Mutations in an antibody Fv against HPr

The target is the phosphocarrier protein HPr, from the Terrabacteria group: MPEARVILKNPSGLHARPAAVFVQAANGFTADIILQRDGKEANGKSILAVMGLGAKCGTELVIRAEGEDADQALVTLVELVQAGLGEAS

The starting Fv, numbered sequentially along each chain, is: VH: EVQLVQSGAEVKKPGSSVKVSCKASGGTFRDLYVSWVRQAPGQGLEWMGGIATTFGTANYAQKFQGRVTITADESTSTAYMELSSLRSEDTAVYYCARSYLSSETLSLSWGQGTLVTVSS VL: NFMLTQPHSVSESPGKTVTISCTRSSGDIGLSVVYWYQQRPGSAPTTVIYRNDERPSGVPDRFSGSIDSSSNSASLTISGLKTEDEADYYCQSREPFKLIYVFGGGTKLTVL

Co-folded model of the target and the binder:
């Protein structure tokens, strides 16, 4: 299963609009998207699950993707996280 | 630092094909996205397509769909771009450029460019 | 599809600051990332900004990038201009859900 590690750099982490940006992007792909933080897992396409991770600025995430467009999904989601998910630092 | 070294200049006839290579050295080929970009004389940069090297999946600009094929060979750390049905308007310098997929900081790098001249 | 619009040219004196804009025609610029490239005459491009505002190793900190969501634009700012900064500058972004990239038209920077 393809995966990538990223560090949240935006002040809100995976809350509010940054979480919505992530989920909106993840839902643009057919691949299954799983987020992991310290052994916790979340469906990356579920806003409630993503926010439930409690991931804050500075938290390391693992993004896993499985499916036909998994590589496009990983590149997209990694770039969005590394760019701050639309939130200025 | 990963360097990208491209194959040499080519002169081609209209209707033929060209295959340009882009070899990565001094680093890992994994977790890279390799883009192909061209620049006609006196013009700006034009994105043609790219390939995620780990998956071998290529994506193409609509303008080049059906004429361009982009591949990668992980064992030789080389990406290729083949453009078919060449026209005089395809005369340009062709660049490869890489970006990365991992969280590690890597420089984005460009190849030196390959001049392809299409003339009758 | 979308376009990235840049001014055709800008000029400024050595030691001053210049800002080059890059305006996205449609779609939220915040749902994608922006790269900036420098191309000196006769040379291959080099990357001066990636991930909106980060510099590759070896790029001086007088180069900075920013995003303005309200104008749906990105900016490259070069402070302390040097004659060696005279070049063409291109922004690049992508479609939010596909690995399809687009360059801006380019900006010629003249340092007088």
């Amino acid at each position: 299963m393809p995966e990538a590690r990223v560090i949240l750099k935006n002040p809100s982490g995976l809350h509010a609009r940054p979480a919505a940006v992530f989920v909106q992007a993840a839902n643009g792909f057919t691949a299954d998207i799983i987020l992991q933080r310290d052994g916790k897992e979340a469906n990356g396409k579920s806003i409630l699950a993503v926010m439930g991770l409690g991931a804050k600025c500075g938290t390391e995430l693992v993004i896993r993707a499985e499916g036909e467009d998994a590589d496009q999904a990983l590149v997209t989601l990694v770039e969005l996280v590394q760019a701050g998910l639309g939130e200025a630092s | 630092e990963v360097q990208l070294v491209q194959s040499g200049a080519e002169v081609k006839k209209p209707g033929s094909s060209v295959k340009v290579s882009c070899k990565a050295s001094g680093g890992t080929f994994r977790d890279l996205y390799v883009s192909w970009v061209r620049q006609a004389p006196g013009q700006g940069l034009e994105w043609m397509g790219g390939i995620a090297t780990t998956f071998g999946t290529a994506n193409y600009a609509q303008k080049f769909q059906g004429r361009v094929t982009i591949t990668a060979d992980e064992s030789t750390s080389t990406a290729y771009m083949e453009l078919s049905s060449l026209r005089s308007e395809d005369t340009a310098v062709y660049y490869c450029a890489r970006s990365y997929l991992s969280s590690e900081t890597l420089s984005l790098s460009w190849g030196q460019g390959t001049l392809v001249t299409v003339s009758s | 599809n979308f376009m990235l619009t840049q001014p055709h040219s800008v000029s400024e004196s050595p030691g001053k600051t210049v800002t080059i804009s890059c305006t996205r025609s449609s779609g939220d610029i915040g749902l994608s990332v922006v790269y900036w490239y420098q191309q000196r005459p006769g040379s291959a491009p080099t990357t001066v900004i990636y991930r909106n505002d980060e510099r590759p190793s070896g790029v001086p900190d007088r180069f900075s990038g920013s995003i303005d969501s309200s104008s749906n634009s990105a900016s490259l700012t070069i402070s302390g201009l040097k004659t060696e900064d005279e070049a063409d500058y291109y922004c690049q972004s992508r479609e939010p859900f596909k690995l399809i990239y687009v360059f801006g038209g380019g900006t010629k920077l003249t340092v007088l």

All structures and binding changes here are computed, not measured, and come from how a structure prediction model rates each variant's interface.

Step 1. Problem: The starting Fv is the first reference, meaning the best design so far. Its VL Y35 hydrogen-bonds to HPr E79, while VL R51 lies against HPr Q82 and hydrogen-bonds to it. What do VL Y35S and VL R51K do together? Solution: Predicted binding is reduced, and the reference stays. The model cannot place this variant reliably. Both side chains are shorter and may fall short of their partners, but either mutation could be responsible.

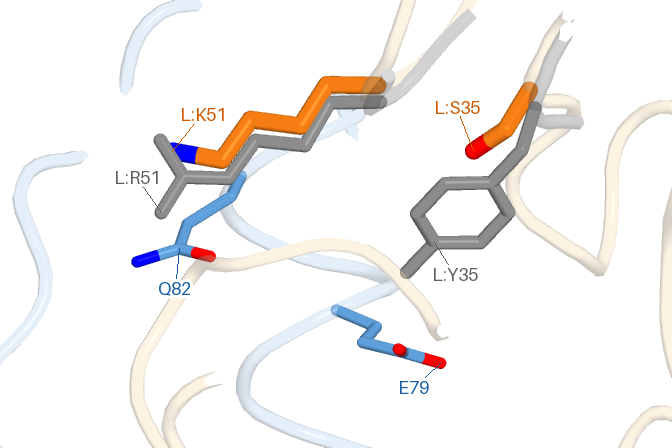
VL Y35S and VL R51K, overlaid on the reference pose near HPr E79 and Q82, with old side chains gray, new ones orange and target residues blue. The close-ups each come from a single predicted structure, whose polar contacts are dashed; only those that persist from model to model count as bonds in the text.

Step 2. Problem: VH R30 has no consistent contact with the target, and VL L31 just grazes HPr V21, Q24 and L80. What follows from VH R30Y with VL L31G? Solution: The pair reduces predicted binding and is dropped. No dependable complex emerges. Glycine may loosen CDR-L1 or remove a little hydrophobic cover, though such faint contacts do not settle the cause.

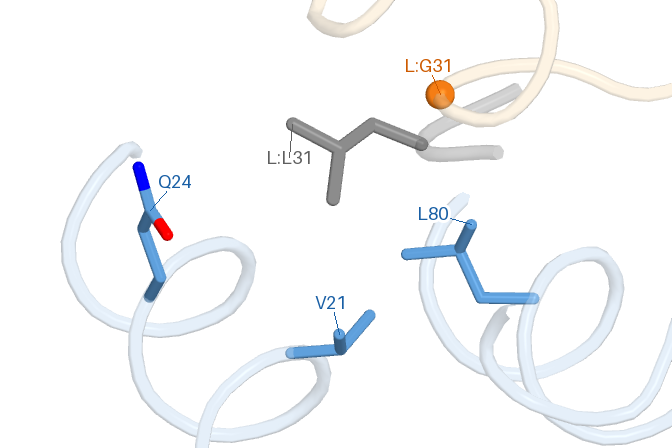
VL L31G beside HPr V21, Q24 and L80.

Step 3. Problem: VH S103 brushes HPr R5, V6 and Q82, while VL F97 rests on a target helix at Q24, A25 and G28. How does the Fv fare with VH S103D and VL F97L? Solution: Predicted binding is reduced, so neither is kept. The variant's position on HPr is uncertain. Leucine plausibly covers the helix less well than a flat ring does, but the added negative charge could also matter.

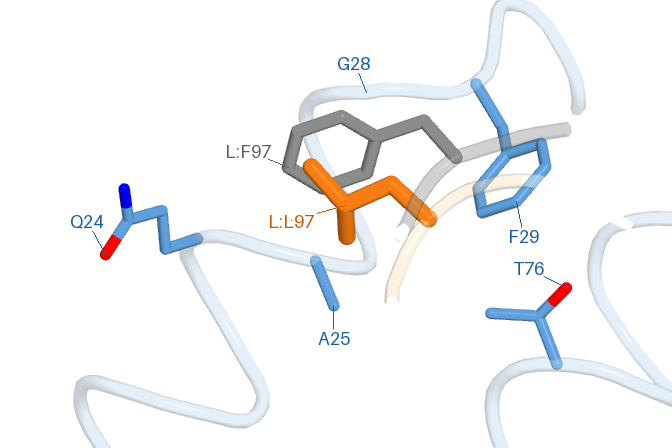
VL F97L with HPr Q24, A25, G28, F29 and T76.

Step 4. Problem: VH S102, in CDR-H3, makes a backbone hydrogen bond with HPr Q82. What does VH S102N do alone? Solution: Predicted binding is essentially unchanged, and the reference keeps serine. The asparagine lacks that bond and only skims HPr A4 and R5. Neither small polar residue seems to contribute much here.

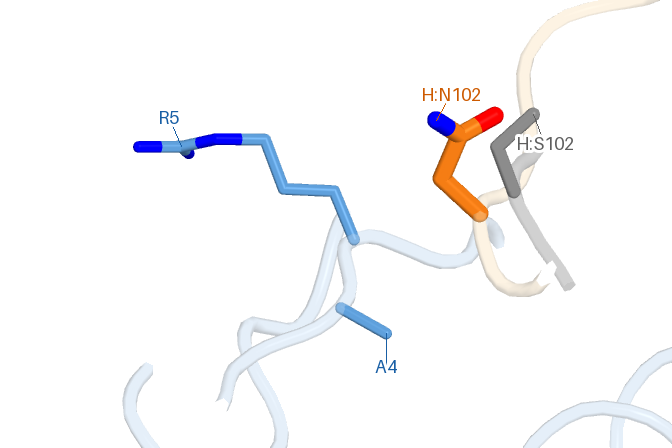
VH S102N next to HPr A4 and R5.

Step 5. Problem: VH F55, in CDR-H2, sits against HPr P2 and D71, and VL R51 touches and hydrogen-bonds to HPr Q82. What is the effect of VH F55M with VL R51K? Solution: They leave predicted binding about unchanged and are not adopted. Methionine meets the same two residues, while lysine still touches HPr Q82 without the hydrogen bond. Both conservative swaps appear tolerated, which makes VL Y35S the likelier cause of the loss in step 1.

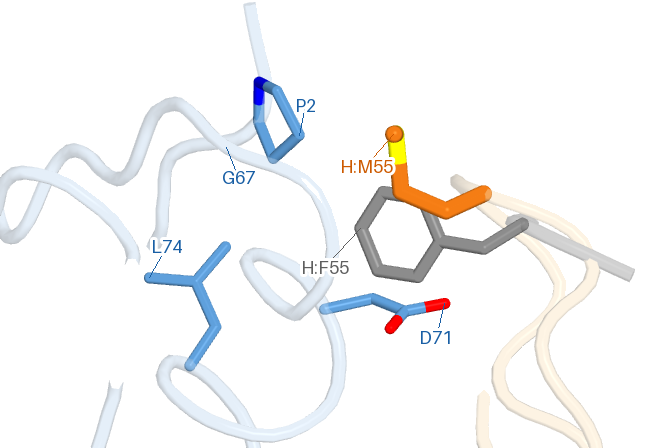
VH F55M among HPr P2, G67, D71 and L74.

Step 6. Problem: VH T57 lies against HPr D71 and hydrogen-bonds to it, and VL F97 covers HPr Q24, A25 and G28. What happens with VH T57Y and VL F97V? Solution: Predicted binding is reduced, and both are discarded. The model finds no convincing arrangement. Tyrosine may be too long to reproduce threonine's bond, valine may be too small to span the helix surface, or both.

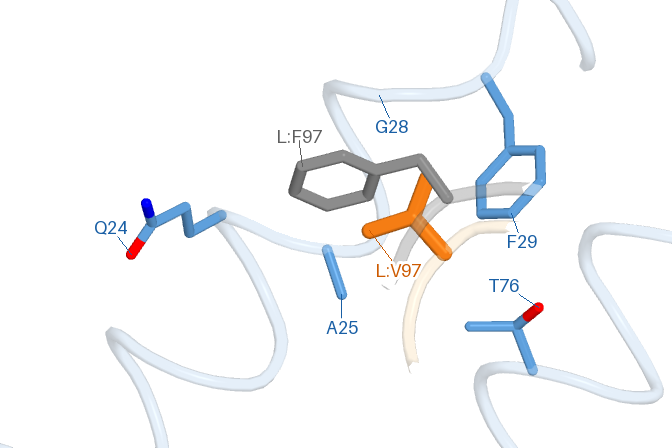
VL F97V facing HPr Q24, A25, G28, F29 and T76.

Step 7. Problem: The ring of VH F55 contacts HPr P2 and D71. What does the single mutation VH F55E do? Solution: It reduces predicted binding, so phenylalanine stays. The new contacts cannot be read with confidence, but a carboxylate near HPr D71 would probably be repelled. Since methionine is tolerated in step 5, this position seems to suit a nonpolar side chain, aromatic or not.

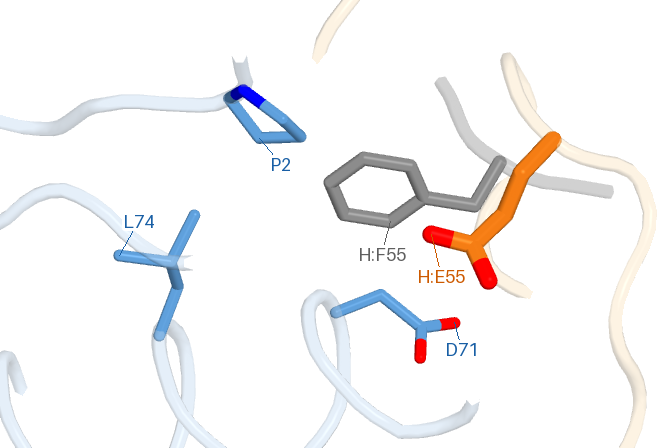
VH F55E, overlaid on the reference pose, with HPr P2, D71 and L74.

Step 8. Problem: VL V33, in CDR-L1, touches HPr E79 and A83, one helical turn apart. What comes of VL V33F? Solution: Predicted binding is improved, and this variant becomes the reference. Phenylalanine spreads over HPr E79, Q82 and A83 and adds a backbone hydrogen bond with E79. Nearby, VL R94 leans on HPr E79 and shifts its hydrogen bond to the backbone of HPr T76, while VL R51 no longer rests on HPr Q82. Broader coverage of the helix is the likely benefit.

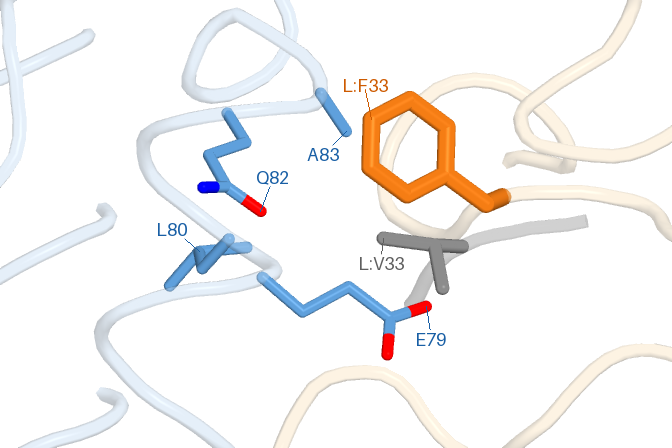
VL V33F alongside HPr E79, L80, Q82 and A83.

Step 9. Problem: In CDR-H2, VH A52 abuts HPr D71, and VH A58 lightly touches HPr Q72. How do VH A52R and VH A58S perform? Solution: Predicted binding is reduced, and both alanines remain. No trustworthy structure is available. Arginine could in principle pair with HPr D71, but it may be too bulky where a methyl group already reaches the target. The serine's share is unknown.

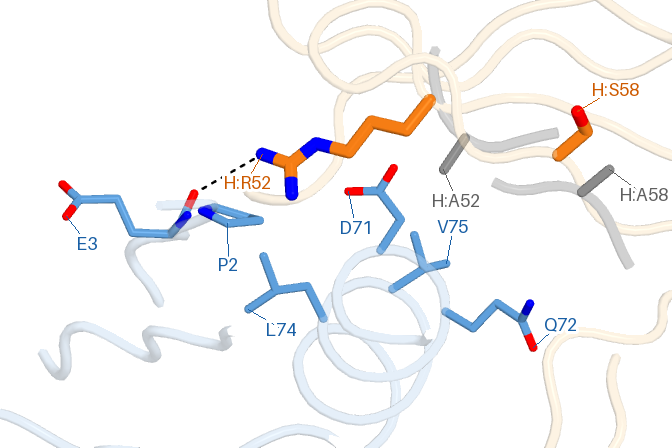
VH A52R and VH A58S near HPr P2, E3, D71, Q72, L74 and V75.

Step 10. Problem: VH S107 makes no lasting target contact, and VL F97 now lies on HPr Q24 and A25. What results from VH S107L with VL F97L? Solution: This combination reduces predicted binding and is set aside, with its placement unresolved. All three variants so far that replace VL F97 fare worse, which suggests that the ring matters, although each carries a second mutation.

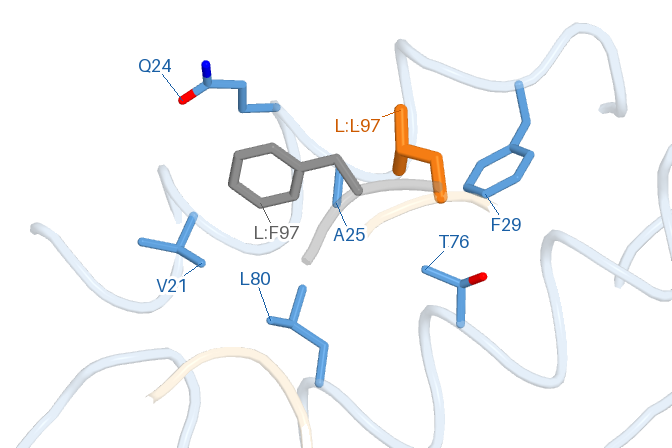
VL F97L with HPr V21, Q24, A25, F29, T76 and L80.

Step 11. Problem: In the current reference, VH S102 has no stable target contact, and VL Y101 only grazes HPr V75 and E79. What do VH S102F and VL Y101N bring? Solution: Predicted binding is improved, and both enter the reference. VH F102 settles against HPr A4 and V78 and makes a backbone hydrogen bond with HPr Q82, whereas VL N101 has no regular partner on the target. VH E104 gains a salt bridge to HPr K9, and VL R94 lets go of HPr T76. The ring's hydrophobic contacts are a plausible explanation, but this step does not separate the two mutations.

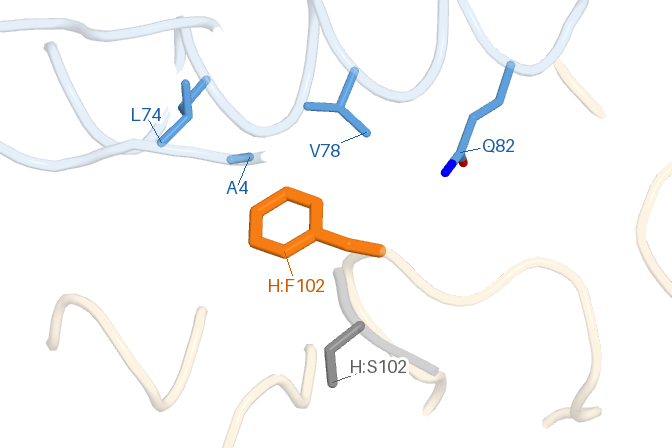
VH S102F beside HPr A4, L74, V78 and Q82.

Step 12. Problem: VH F102 contacts HPr A4 and V78 and has a backbone hydrogen bond with HPr Q82. What does VH F102L do by itself? Solution: With leucine, predicted binding is reduced, so the ring is retained. Leucine reaches HPr A4, L74, V75 and V78, but the bond to Q82 is gone, and VH F55 loses contact with HPr L74. Hydrophobicity alone seems insufficient: the ring's shape may hold the loop in a more favorable position.

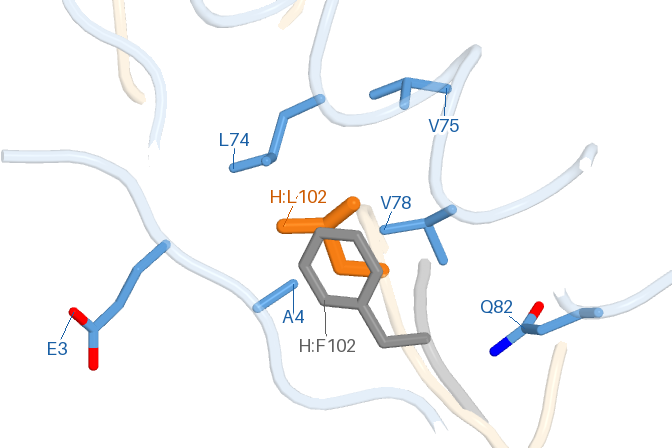
VH F102L among HPr E3, A4, L74, V75, V78 and Q82.

Step 13. Problem: VH N59 rests against HPr Q72, and VH L101 against HPr V75. What is the outcome of VH N59G with VH L101N? Solution: Predicted binding is greatly reduced, and the reference stands. The model gives no reliable complex. Glycine removes the side chain that meets HPr Q72, and asparagine offers a polar amide to the hydrophobic HPr V75, so either change could be costly.

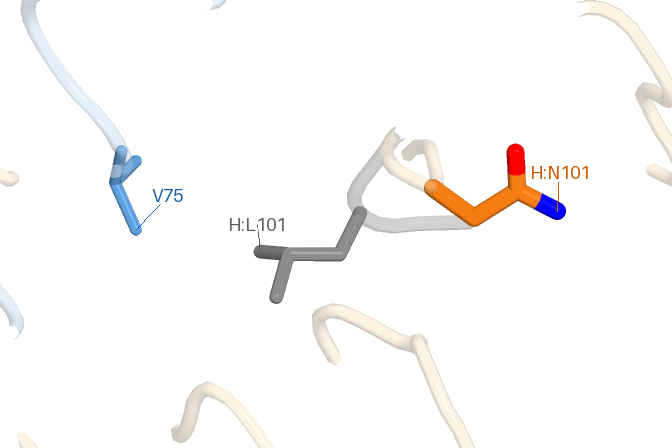
VH L101N opposite HPr V75.

Step 14. Problem: VH L108 has no persistent contact with the target, and VL S32 skims HPr E79 and A83. How does the Fv respond to VH L108I and VL S32F? Solution: The pair improves predicted binding and is carried forward. VL F32 lies across HPr T76, E79 and L80, while VH I108 still does not engage the target. VL F97 trades HPr Q24 for G28 and F29, and VL L31 loses HPr G86. The contacts point toward the new ring, though an indirect effect of the isoleucine cannot be excluded.

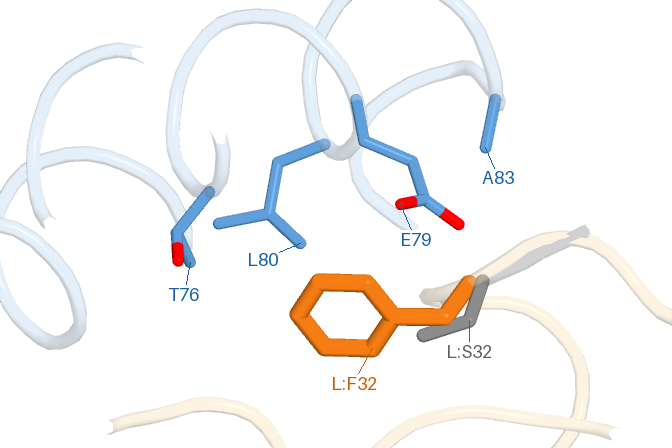
VL S32F alongside HPr T76, E79, L80 and A83.

Step 15. Problem: VL F33 covers HPr E79, Q82 and A83 and makes a backbone hydrogen bond with E79. What happens with VL F33S? Solution: Predicted binding is sharply reduced, and the mutation is rejected. The model cannot settle on how this variant sits. Phenylalanine has now outperformed both valine and serine in single mutations, consistent with a need for a large nonpolar surface against this helix.

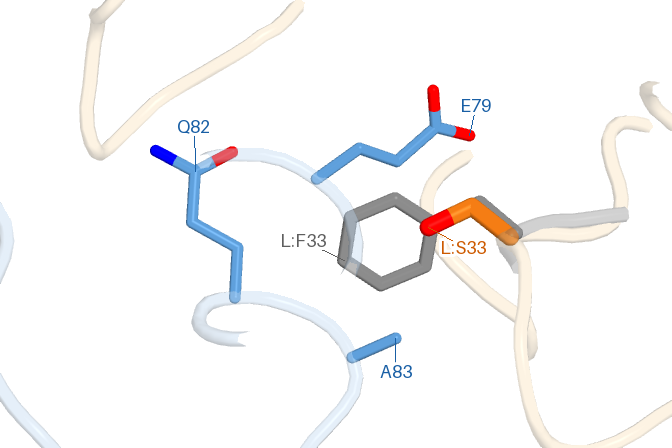
VL F33S near HPr E79, Q82 and A83.

Step 16. Problem: In CDR-L3, VL R94 lies against HPr E79 and forms a salt bridge with it, while VL F97 contacts HPr A25, G28 and F29. What do VL R94F and VL F97M do? Solution: Together they strongly reduce predicted binding, and neither is kept. The resulting geometry is uncertain. Phenylalanine cannot form the salt bridge, which is a likely cost, and flexible methionine may be a poor substitute for the VL F97 ring.

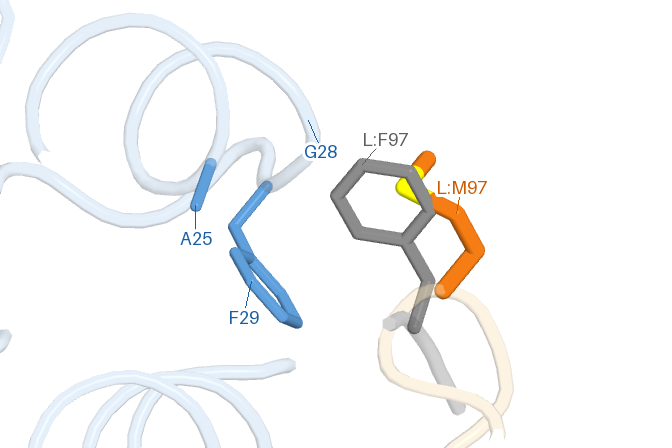
VL F97M facing HPr A25, G28 and F29.

Step 17. Problem: VL D28 has a glancing contact with HPr R17, and VL N101 has no consistent one with the target. What follows from VL D28L with VL N101Y, which restores the starting tyrosine? Solution: Predicted binding is greatly improved, making this variant the reference. VL L28 holds no regular contact, and VL Y101 merely brushes HPr E79. Elsewhere, VH N59 gains a hydrogen bond to HPr Q72, and VL R94 again touches and hydrogen-bonds to HPr T76, lying less closely on E79 while keeping the salt bridge. The mutated residues' own contacts do not explain so large a gain. Tyrosine may help position VL R94, whose hold on HPr T76 disappears along with it in step 11, but neither mutation is tested alone.

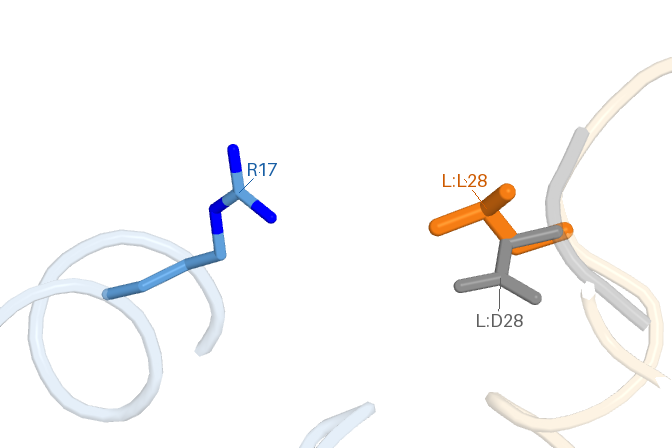
VL D28L near HPr R17.

Step 18. Problem: VH T57 touches and hydrogen-bonds to HPr D71, and VL F33 spans HPr E79, Q82 and A83, with a backbone hydrogen bond to E79. What is the effect of VH T57E with VL F33V? Solution: Predicted binding is reduced by a wide margin, and the reference is retained. Glutamate puts a negative charge close to HPr D71 in place of the hydrogen bond, and valine reaches only HPr E79. Repulsion and lost helix coverage probably both contribute, in line with steps 7 and 8.

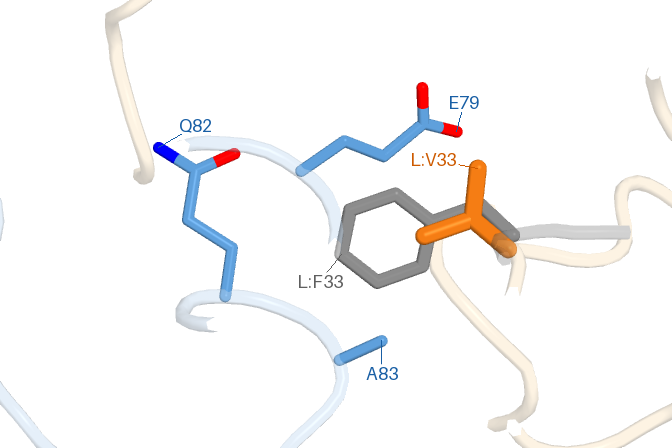
VL F33V with HPr E79, Q82 and A83.

The best design overall is the reference from step 17. It differs from the start by VH S102F, VH L108I, VL D28L, VL S32F and VL V33F. Its predicted binding is greatly improved over the starting Fv, and its interface is modelled with confidence.

Its sequence is: VH: EVQLVQSGAEVKKPGSSVKVSCKASGGTFRDLYVSWVRQAPGQGLEWMGGIATTFGTANYAQKFQGRVTITADESTSTAYMELSSLRSEDTAVYYCARSYLFSETLSISWGQGTLVTVSS VL: NFMLTQPHSVSESPGKTVTISCTRSSGLIGLFFVYWYQQRPGSAPTTVIYRNDERPSGVPDRFSGSIDSSSNSASLTISGLKTEDEADYYCQSREPFKLIYVFGGGTKLTVL

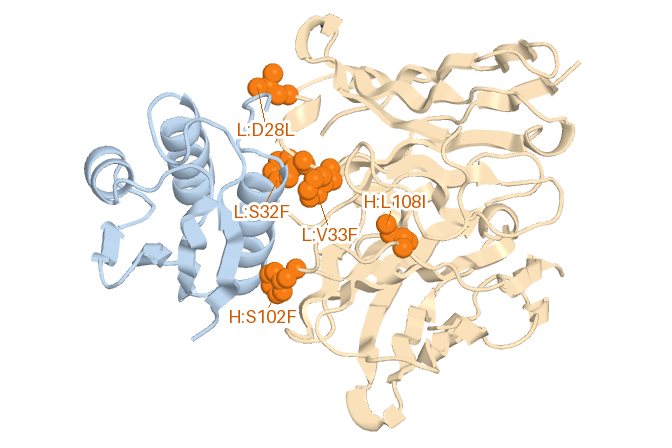
The whole final complex, with HPr pale blue, the Fv pale orange and the side chains that differ from the start as orange spheres.

Against HPr, the predictions favor a binder that covers the target's helical stretch from D71 to A83 with aromatic and other nonpolar side chains. The clearest evidence is for phenylalanine at VL 33, over HPr E79, Q82 and A83, and at VH 102, against HPr A4, V75 and V78. Paired mutations give less direct support to VL F32 over HPr T76, E79 and L80, to VH L101 on HPr V75, and to VL F97 on the neighboring patch of HPr A25, G28 and F29.

The predictions also favor matched polar partners along that helix: VH T57 for HPr D71, VH N59 for HPr Q72, and a positively charged VL R94 for HPr T76 and E79. Beyond it, VH E104 pairs with HPr K9. The tyrosines at VL 35 and VL 101 appear worth keeping, though neither is tested alone. The models disfavor acidic side chains near HPr D71 and smaller residues in place of VL F33 or VH F102, and they give reason for caution about added bulk at VH 52, a polar residue at VH 101, or losing VL R94 or the ring of VL F97.